# Designing a nanobody against an Andreprevotia Hpt domain

How can a binder cover a greasy surface without stranding the polar groups scattered across it? This mostly helical site mixes leucines and methionines with small alanines and glycines, glutamines and charged residues. Burying hydrocarbon is generally favorable, but a polar group that loses water needs another partner.

The target is an Hpt domain-containing protein from Andreprevotia, possibly one domain of a longer chain, and the binder is a nanobody (VHH). All structures and outcomes here are computed, not measured.

Target sequence: MFDPREELASIEATFVQLQQLLGMDMRGELLEAYFVTQDECLKRLAQALYAANSNEAVEAAHKLKGAAAQLGAAHMSVLCSQVEQHARAGRLDEVRRQWPPMSELAGQLGQALKR

Starting nanobody: EVQLLESGGGLVQAGDSLRLSCAASGRTEDVVITGWFRQAPGKEREFVAAIFAFGGLKYYADSVKGRFTISRDNAKNTVYLQMNSLKPEDTAIYYCAAIPPNPSSPRSKGEELIYWGQGTQVTVSS

Modelled complex:
């Protein structure tokens, strides 16, 4: 399973890179925007699974994938990519199997980064 | 793998406006941040403005806040820098930059950290 310490290190590397390139500390604003998006997309994905709505599952996974990549949450981005691929193929049973590890990682990121 | 083409530079007088464009092509889906940097003669390249692909967050160097606006047209894969109230100090070569996800990502492993355009000259006379 994904190591949350690796995920947090990847996110930290993004903040270090941004500080070096832009000369700005954007940590608070990026994290706030990310968690608003994470919460929205996970809610949408859960609703899509309940309604068996493959298209909405694709949209929710795609949006979270981009937000995760932008933050440097590499493992979350990979999970979202897998969910997106399965949803595009109509394999909602595979999407449902990915829900627990995705939800767990999301909670771990919230505990570590929100305070 | 990402190609950037800047346009819109030129010679203007202090107080004038210009709009720079940065058209992206290639594997643009890998770009999470697009920004503008500038380099004046004899100086280090410095950050001007950036826009994030997701969420639309925008950041500006203190020297340009309130005068410059960055924006994005996703349909055209183009980022704009509207430069108002130009000053002689704004004279520089302006570079567009595209920043992919950090190197820890499987897609970014071993790749370039930043893709740069060739630059467009902006000259502001007093």
């Amino acid at each position: 399973m994904f190591d949350p310490r690796e995920e947090l290190a990847s996110i930290e590397a993004t903040f270090v890179q941004l500080q070096q390139l832009l000369g700005m500390d954007m940590r608070g604003e990026l994290l706030e925007a990310y968690f608003v998006t994470q919460d929205e997309c996970l809610k949408r994905l859960a609703q899509a699974l309940y309604a068996a709505n493959s298209n909405e599952a694709v949209e929710a996974a795609h949006k979270l994938k981009g937000a995760a990549a932008q933050l440097g949450a590499a493992h979350m981005s990979v999970l979202c990519s897998q969910v997106e691929q399965h949803a595009r193929a109509g394999r909602l049973d595979e999407v449902r199997r990915q829900w627990p590890p995705m939800s767990e990682l999301a909670g771990q990121l919230g505990q570590a980064l929100k305070r | 793998e990402v190609q950037l083409l800047e346009s819109g530079g030129g010679l203007v007088q202090a107080g004038d406006s210009l709009r720079l464009s940065c058209a992206a092509s290639g594997r643009t889906e890998d770009v999470v941040i697009t920004g503008w940097f500038r380099q004046a003669p004899g100086k280090e390249r410095e950050f001007v403005a950036a826009i994030f692909a997701f969420g639309g967050l925008k950041y500006y160097a203190d020297s340009v806040k309130g005068r410059f606006t960055i924006s994005r047209d996703n349909a055209k894969n183009t980022v704009y820098l509207q430069m108002n109230s130009l000053k002689p100090e704004d004279t520089a070569i302006y570079y567009c930059a595209a920043i992919p996800p950090n190197p820890s990502s499987p897609r970014s492993k071993g790749e370039e950290l930043i893709y740069w355009g060739q630059g467009t000259q902006v000259t502001v006379s007093s």

Numbering runs sequentially along each chain, without an antibody scheme. Every substitution is in the binder, and each design is made from and compared with the template, the best design so far.

## Asn102 to Val

Q: In CDR3, Asn102 hydrogen-bonds to target Thr14 and the backbone of Ser10. What happens with Asn102 to Val?

A: Predicted binding is unchanged, so the template stays. Valine loses the hydrogen bonds but packs against target Ala13, Thr14 and Gln17, which may offset the loss.

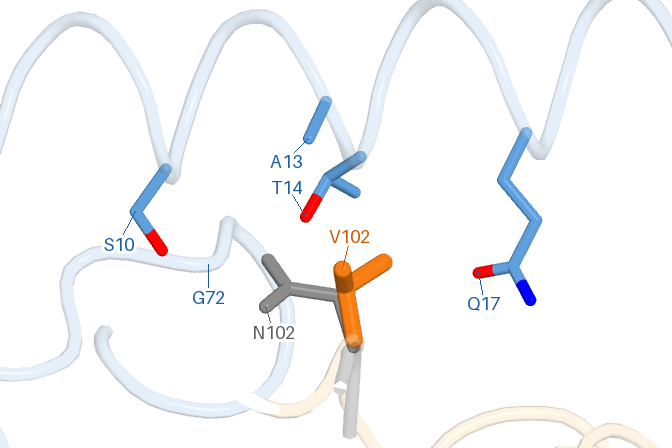
Asn102 to Val near target Ser10, Ala13, Thr14 and Gln17, with the old side chain gray, the new one orange and target residues blue. Each close-up shows one of several predicted models, with close polar atoms joined by dashes; the text counts only contacts that most of the models share.

## Phe52 to Trp, Phe54 to Tyr, Ile114 to Phe

Q: In CDR2, Phe52 contacts target Leu18, Met26, Leu30 and Gln70, while Phe54 covers Gly66, Ala67 and Gln70. Ile114 in CDR3 meets target Leu21. How do Phe52 to Trp, Phe54 to Tyr and Ile114 to Phe fare?

A: The design is inferior by the score. All three keep their partners, but the pose shifts and binder Tyr59 loses its packing and hydrogen bond with target Glu29. Added bulk may displace the binder, though no single substitution can be blamed.

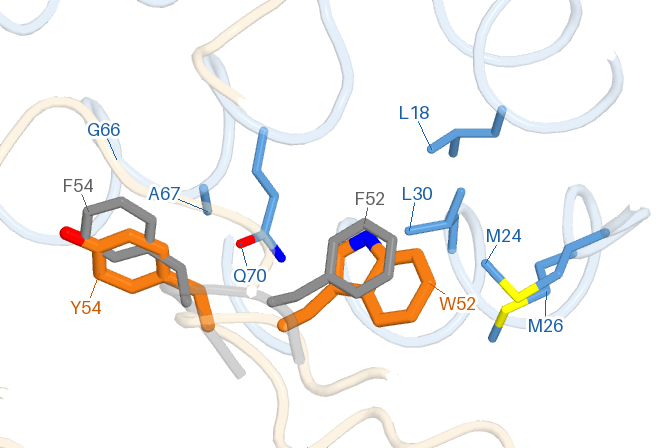
Phe52 to Trp and Phe54 to Tyr, with target Leu18, Met26, Leu30, Gly66, Ala67 and Gln70.

## Ala50 to Phe, Arg107 to Leu

Q: Ala50 in CDR2 grazes target Leu22, and Arg107 in CDR3 grazes target Ala69. What follows from Ala50 to Phe with Arg107 to Leu?

A: Predicted binding is reduced. Phe50 packs against target Leu22 and Met26, and Leu107 reaches target Ser77. These added contacts do not explain the decline.

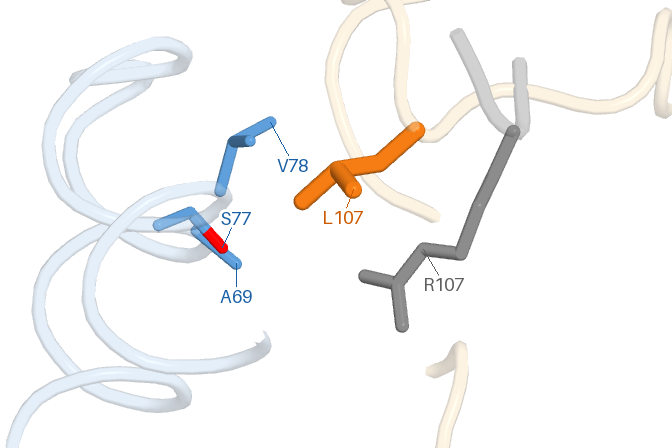
Arg107 to Leu beside target Ala69, Ser77 and Val78.

## Phe54 to Tyr, Glu112 to Ile

Q: Phe54 covers target Gly66, Ala67 and Gln70, with a backbone hydrogen bond to Gln70. Glu112 in CDR3 has no lasting contact. How does Phe54 to Tyr with Glu112 to Ile compare?

A: It comes out ahead in the prediction and becomes the template. Tyr54 preserves the old contacts, Ile112 packs against target Gln17, and binder Leu57 gains target Ala33. Isoleucine plausibly suits the hydrocarbon stretch of the glutamine side chain, but the two substitutions share the credit.

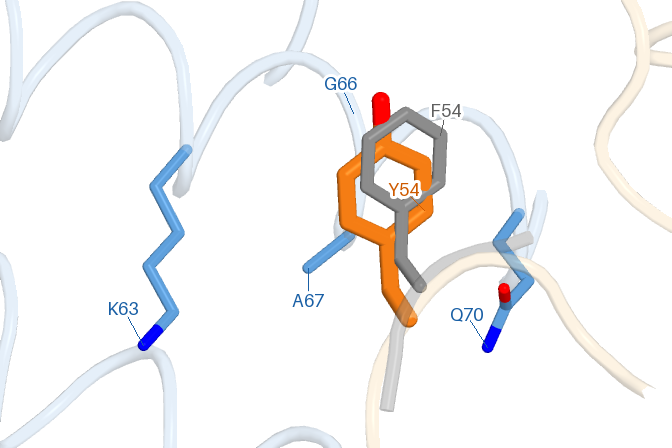
Phe54 to Tyr against target Lys63, Gly66, Ala67 and Gln70.

## Ala53 to Leu, Pro101 to Asn, Lys109 to Ile

Q: The backbone of Ala53 in CDR2 hydrogen-bonds to target Gln70. In CDR3, Pro101 rests on target Ala69 and Lys109 has no regular partner. What do Ala53 to Leu, Pro101 to Asn and Lys109 to Ile do?

A: The design falls behind in the prediction. Leu53 and Asn101 retain the old contacts and Ile109 reaches target Ala9 and Ala13, but binder Leu57 loses target Ala33. Removing proline's backbone constraint may loosen the loop, although this design cannot isolate that.

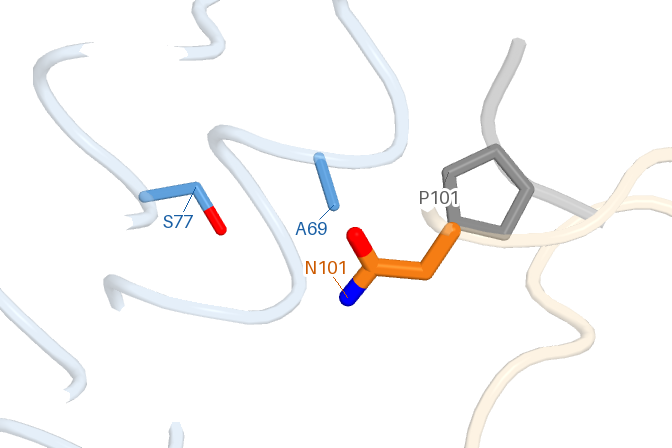
Pro101 to Asn near target Ala69 and Ser77.

## Pro103 to Tyr

Q: Pro103 in CDR3 makes no consistent target contact. What is the effect of Pro103 to Tyr?

A: Predicted binding is improved, and Tyr103 joins the template. Its ring lies against target Ala69, Gly72 and Ala74, small residues that probably leave room for a flat side chain. Binder Val32 also gains target Ala69, and binder Asn102 gains hydrogen bonds to the side chain and backbone of target Ser10.

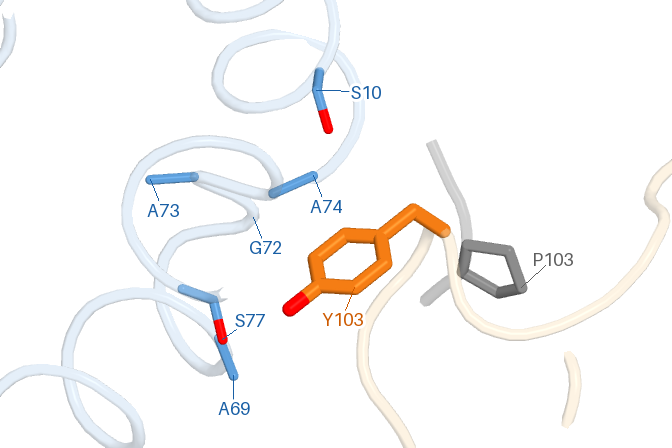
Pro103 to Tyr, with target Ser10, Ala69, Gly72 and Ala74.

## Phe52 to Ala, Leu57 to Met, Pro101 to Leu

Q: Phe52 contacts target Leu18, Met26, Leu30 and Gln70; Leu57, also in CDR2, meets Leu30; and Pro101 meets Ala69. What comes of Phe52 to Ala, Leu57 to Met and Pro101 to Leu?

A: The design is far inferior by the score. In a different pose, Ala52 meets target Glu29, Met57 only brushes it, and Leu101 lands on target Ala33, Tyr34, Ala67 and Gln70. Losing the ring probably removes an anchor, though the other substitutions may contribute.

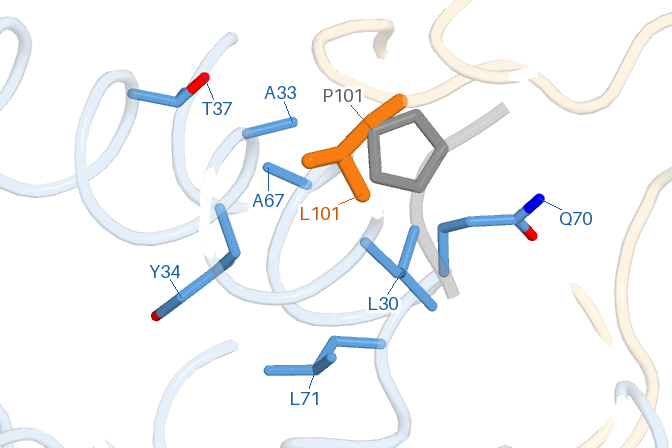
Pro101 to Leu near target Ala33, Tyr34, Ala67 and Gln70, with the old binder overlaid on the new pose.

## Phe52 to Ile, Tyr54 to Arg, Tyr103 to Ile

Q: Phe52 and Tyr54 flank target Gln70, with Phe52 also on Leu18, Met26 and Leu30 and Tyr54 on Gly66 and Ala67. Tyr103 covers target Ala69, Gly72 and Ala74. How do Phe52 to Ile, Tyr54 to Arg and Tyr103 to Ile fare?

A: Predicted binding is greatly reduced. No reliable pose emerges, so new contacts cannot be assigned. Losing the flat aromatic surfaces together is a plausible cause.

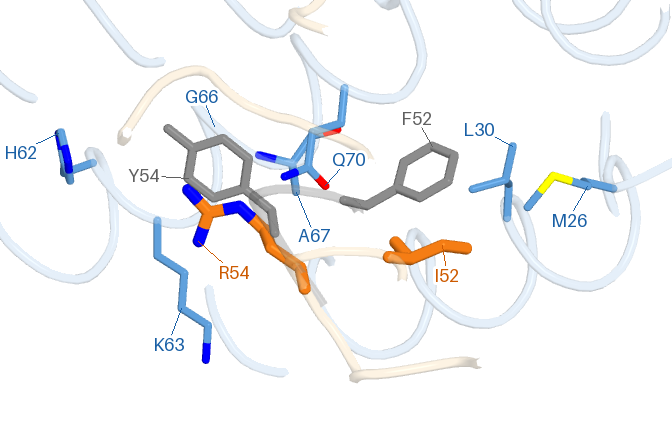
Tyr54 to Arg and Phe52 to Ile, with target Met26, Leu30, Gly66, Ala67 and Gln70.

## Pro100 to Glu, Pro106 to Gly, Gly110 to Ser

Q: In CDR3, Pro100 and Pro106 have no persistent contacts, and Gly110 skims target Gln20. What results from Pro100 to Glu, Pro106 to Gly and Gly110 to Ser?

A: The design is superior by the score, and all three carry forward. Glu100 and Gly106 lack steady partners, while Ser110 only skims target Ser10 and Gln17. In CDR1, Val32 gains target Gly66 and Ile33 gains target Leu18 and Gln70. Meanwhile binder Pro101 leaves target Ala69, and binder Asn102 loses hydrogen bonds to target Thr14 and the Ser10 backbone. The benefit seems indirect, perhaps from a reshaped CDR3 letting CDR1 settle closer.

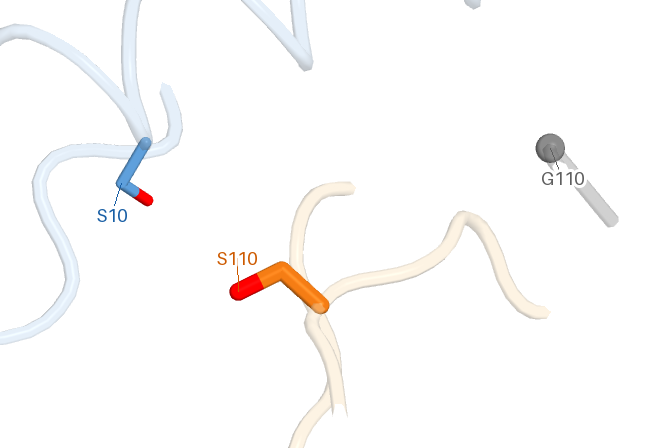
Gly110 to Ser near target Ser10, with the old binder overlaid on the new pose.

## Phe52 to Gly, Glu111 to Lys

Q: Phe52 sits against target Leu18, Met26, Leu30 and Gln70, while Glu111 in CDR3 lightly touches target Gln17. What happens with Phe52 to Gly and Glu111 to Lys?

A: This pair comes out far behind in the prediction. Lys111 gains packing and a backbone hydrogen bond with target Gln17, but Gly52 holds no contact and the pose shifts. Binder Phe37 gains target Leu22, while binder Val32 and Pro101 lose contacts. Uncovering the nonpolar patch beneath Phe52 is the likeliest cause.

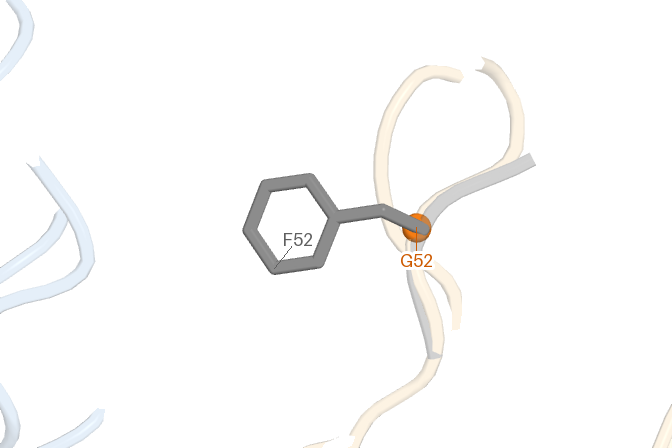
Phe52 to Gly, with the old binder overlaid on the new pose and no target residue close enough to draw.

## Ile33 to Val, Pro101 to Ser, Asn102 to Gln

Q: Ile33 contacts target Leu18 and Gln70, Pro101 contacts Thr14 and Gln70, and Asn102 hydrogen-bonds to Ser10 and meets Gly72. How do Ile33 to Val, Pro101 to Ser and Asn102 to Gln compare?

A: Predicted binding is reduced. Val33 scarcely reaches target Leu18, Ser101 hydrogen-bonds to the backbone of target Ala69, and Gln102 has no steady partner. Binder Tyr103 and Ser108 gain contacts, while Val32, Tyr54 and Ile112 lose some. Thinner packing around target Leu18 and Gln70 may outweigh the gains.

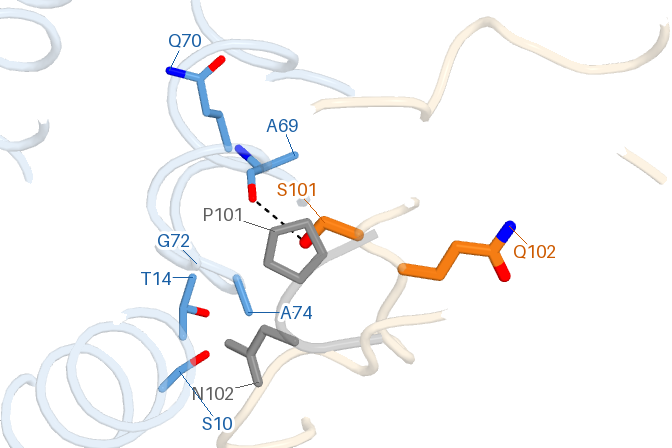
Pro101 to Ser and Asn102 to Gln, with target Ser10, Thr14, Ala69, Gln70 and Gly72.

## Ala53 to Leu

Q: Ala53 engages target Gln70 through a backbone hydrogen bond. What does Ala53 to Leu do alone?

A: The design is level by the score, and Ala53 stays. The bond persists, as expected for one that needs no side chain. Binder Val32 loses target Ala69 and binder Ile33 loses target Leu18, without evident cost.

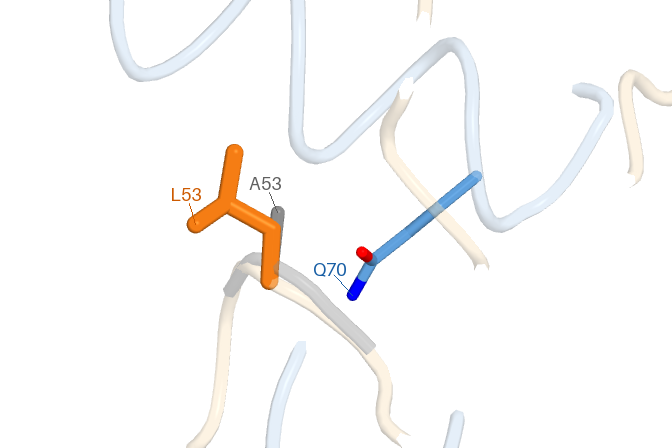
Ala53 to Leu beside target Gln70.

## Phe52 to Tyr

Q: Phe52 packs against target Leu18, Met26, Leu30 and Gln70. What is the effect of Phe52 to Tyr?

A: It comes out behind in the prediction. Tyr52 keeps target Leu30 and Gln70 but loses Leu18 and Met26. The added hydroxyl probably fits this greasy patch poorly, and this single substitution shows that being aromatic is not enough here.

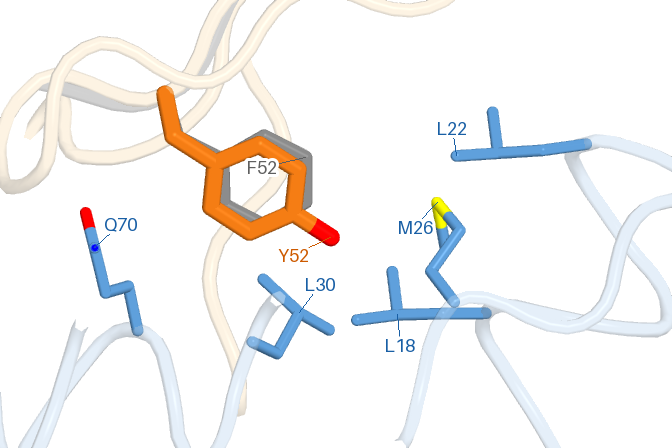
Phe52 to Tyr among target Leu18, Leu22, Met26, Leu30 and Gln70.

## Ser108 to Gly

Q: Ser108 in CDR3 has no regular target partner. How does Ser108 to Gly fare?

A: Predicted binding is essentially unchanged, and the template is kept. Glycine has no steady contact either, suggesting that this side chain contributes little.

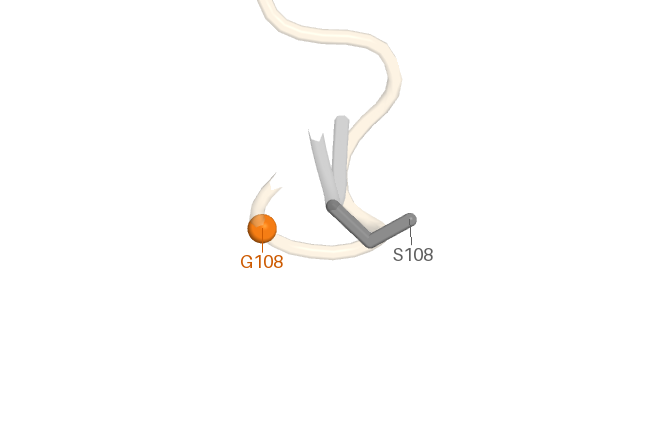
Ser108 to Gly, with no target residue near enough to show.

## Tyr54 to Lys, Tyr59 to Phe

Q: Tyr54 covers target Lys63, Gly66, Ala67 and Gln70. Tyr59 in CDR2 contacts target Met24, Met26 and Glu29, hydrogen-bonding to Glu29. What follows from Tyr54 to Lys with Tyr59 to Phe?

A: By the score, the design is markedly inferior. Lys54 keeps its backbone bond to target Gln70 but loses target Lys63 and Ala67. Phe59 packs as before but lacks the hydroxyl that bonds to target Glu29. Binder Val32, Ile33 and Ala53 also lose contacts, although Tyr103 regains target Ala69 and Gly72. Like charges near target Lys63, the lost ring and the missing hydroxyl could all contribute.

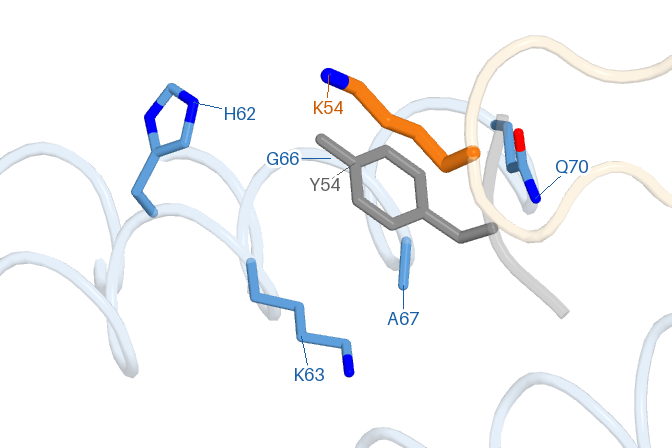
Tyr54 to Lys near target His62, Lys63, Gly66, Ala67 and Gln70.

## Ala53 to Leu, Ser104 to Asp, Lys109 to Ile

Q: Ala53 bonds to target Gln70 through its backbone, while Ser104 and Lys109 in CDR3 lack lasting contacts. What comes of Ala53 to Leu, Ser104 to Asp and Lys109 to Ile?

A: The design draws level in the prediction and is not adopted. The backbone bond survives, and neither Asp104 nor Ile109 finds a steady partner. Tolerance of Leu53 and Ile109 points to Pro101 to Asn as the earlier liability, although that template differed.

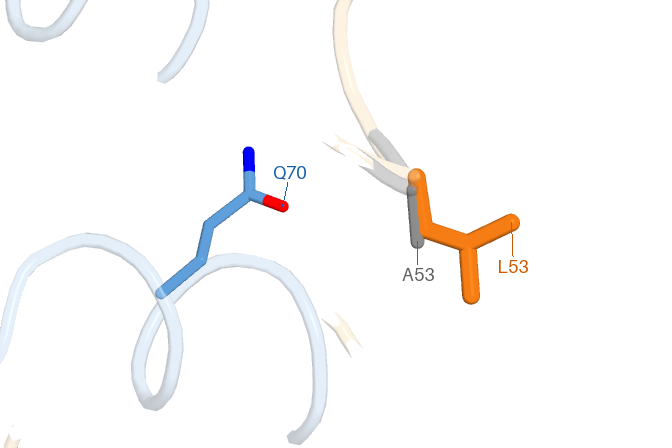
Ala53 to Leu next to target Gln70.

## Pro101 to Met

Q: Pro101 rests against target Thr14 and Gln70. What happens with Pro101 to Met?

A: Predicted binding is reduced. Met101 keeps both partners and adds target Ala69, which binder Tyr103 also gains. However, binder Val32 loses target Gly66 and Ala69, and binder Ile33 loses target Gln70. Compact, rigid proline may hold CDR3 in a shape that lets CDR1 pack.

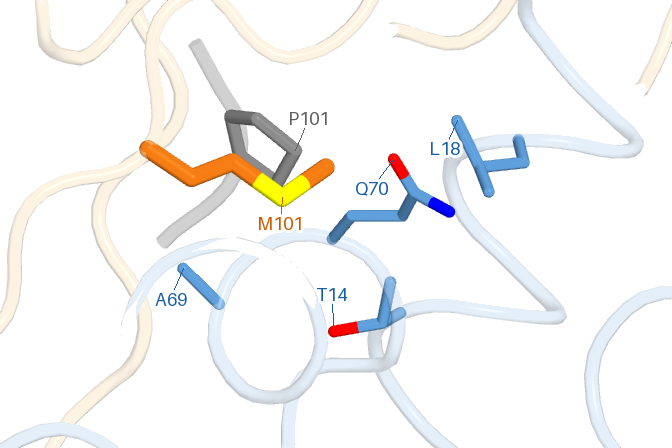
Pro101 to Met near target Thr14, Leu18, Ala69 and Gln70, with the old binder overlaid on the new pose.

## Ser108 to Gly, Ile114 to Val

Q: Ser108 has no consistent contact, and Ile114 packs against target Leu21. How does Ser108 to Gly with Ile114 to Val compare?

A: The design is about even by the score, so the template stands. Gly108 remains without a partner and Val114 only brushes target Leu21. Binder framework residue Phe37 gains target Leu22, perhaps compensating.

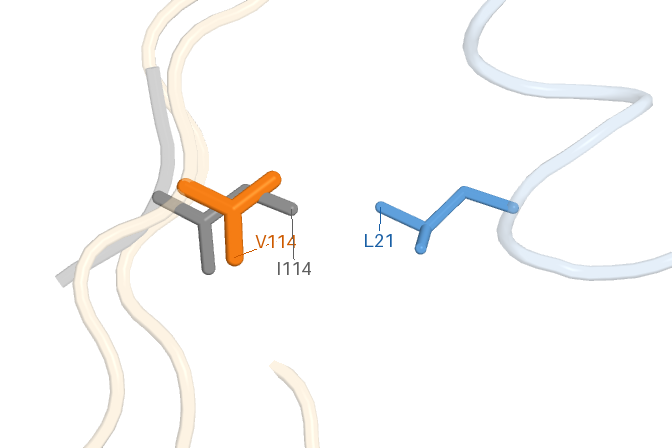
Ile114 to Val beside target Leu21.

## The best design and what the target favors

The best design carries Phe54 to Tyr, Pro100 to Glu, Pro103 to Tyr, Pro106 to Gly, Gly110 to Ser and Glu112 to Ile. It is far superior to the start by the score, and its interface is predicted with confidence.

Final nanobody: EVQLLESGGGLVQAGDSLRLSCAASGRTEDVVITGWFRQAPGKEREFVAAIFAYGGLKYYADSVKGRFTISRDNAKNTVYLQMNSLKPEDTAIYYCAAIEPNYSSGRSKSEILIYWGQGTQVTVSS

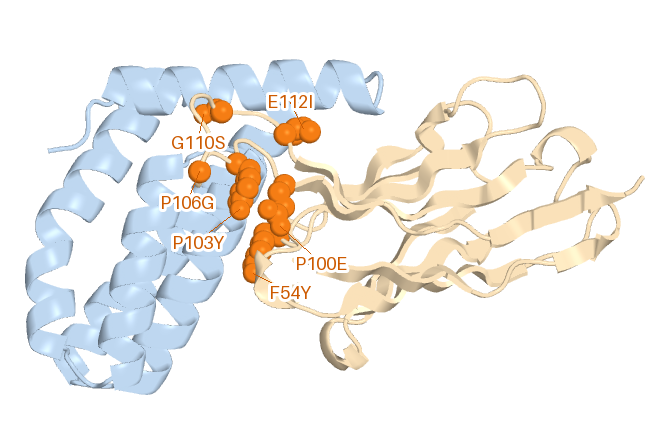
The final complex, with the target pale blue, the binder pale orange and side chains that differ from the start shown as orange spheres.

The predictions favor a nonpolar core built around binder Phe52, set against target Leu18, Met26, Leu30 and Gln70. Binder Phe37, Phe47, Ile99 and Ile114 extend that cover over target Leu21, Leu22 and Met24, while Leu57 reaches target Glu29, Leu30 and Ala33. Target Gln70 is a hub, receiving backbone hydrogen bonds from binder Ala53 and Tyr54 and packing from Val32, Ile33 and Pro101.

Around this core, the predictions favor an aromatic ring at binder position 54 over target Gly66 and Ala67, Tyr59 bonded to target Glu29, and Ile112 against target Gln17 and Leu18, though these preferences rest on combined substitutions. Tyr103 improves predicted binding when introduced, but its contacts are not steady in the final model. Binder positions 53, 104, 108 and 109 tolerate the substitutions tried.

Avoid replacing binder Phe52 or Pro101, since every design that does so falls behind in the prediction. Be wary of positive charge at binder position 54, and of adding contacts at the expense of existing packing.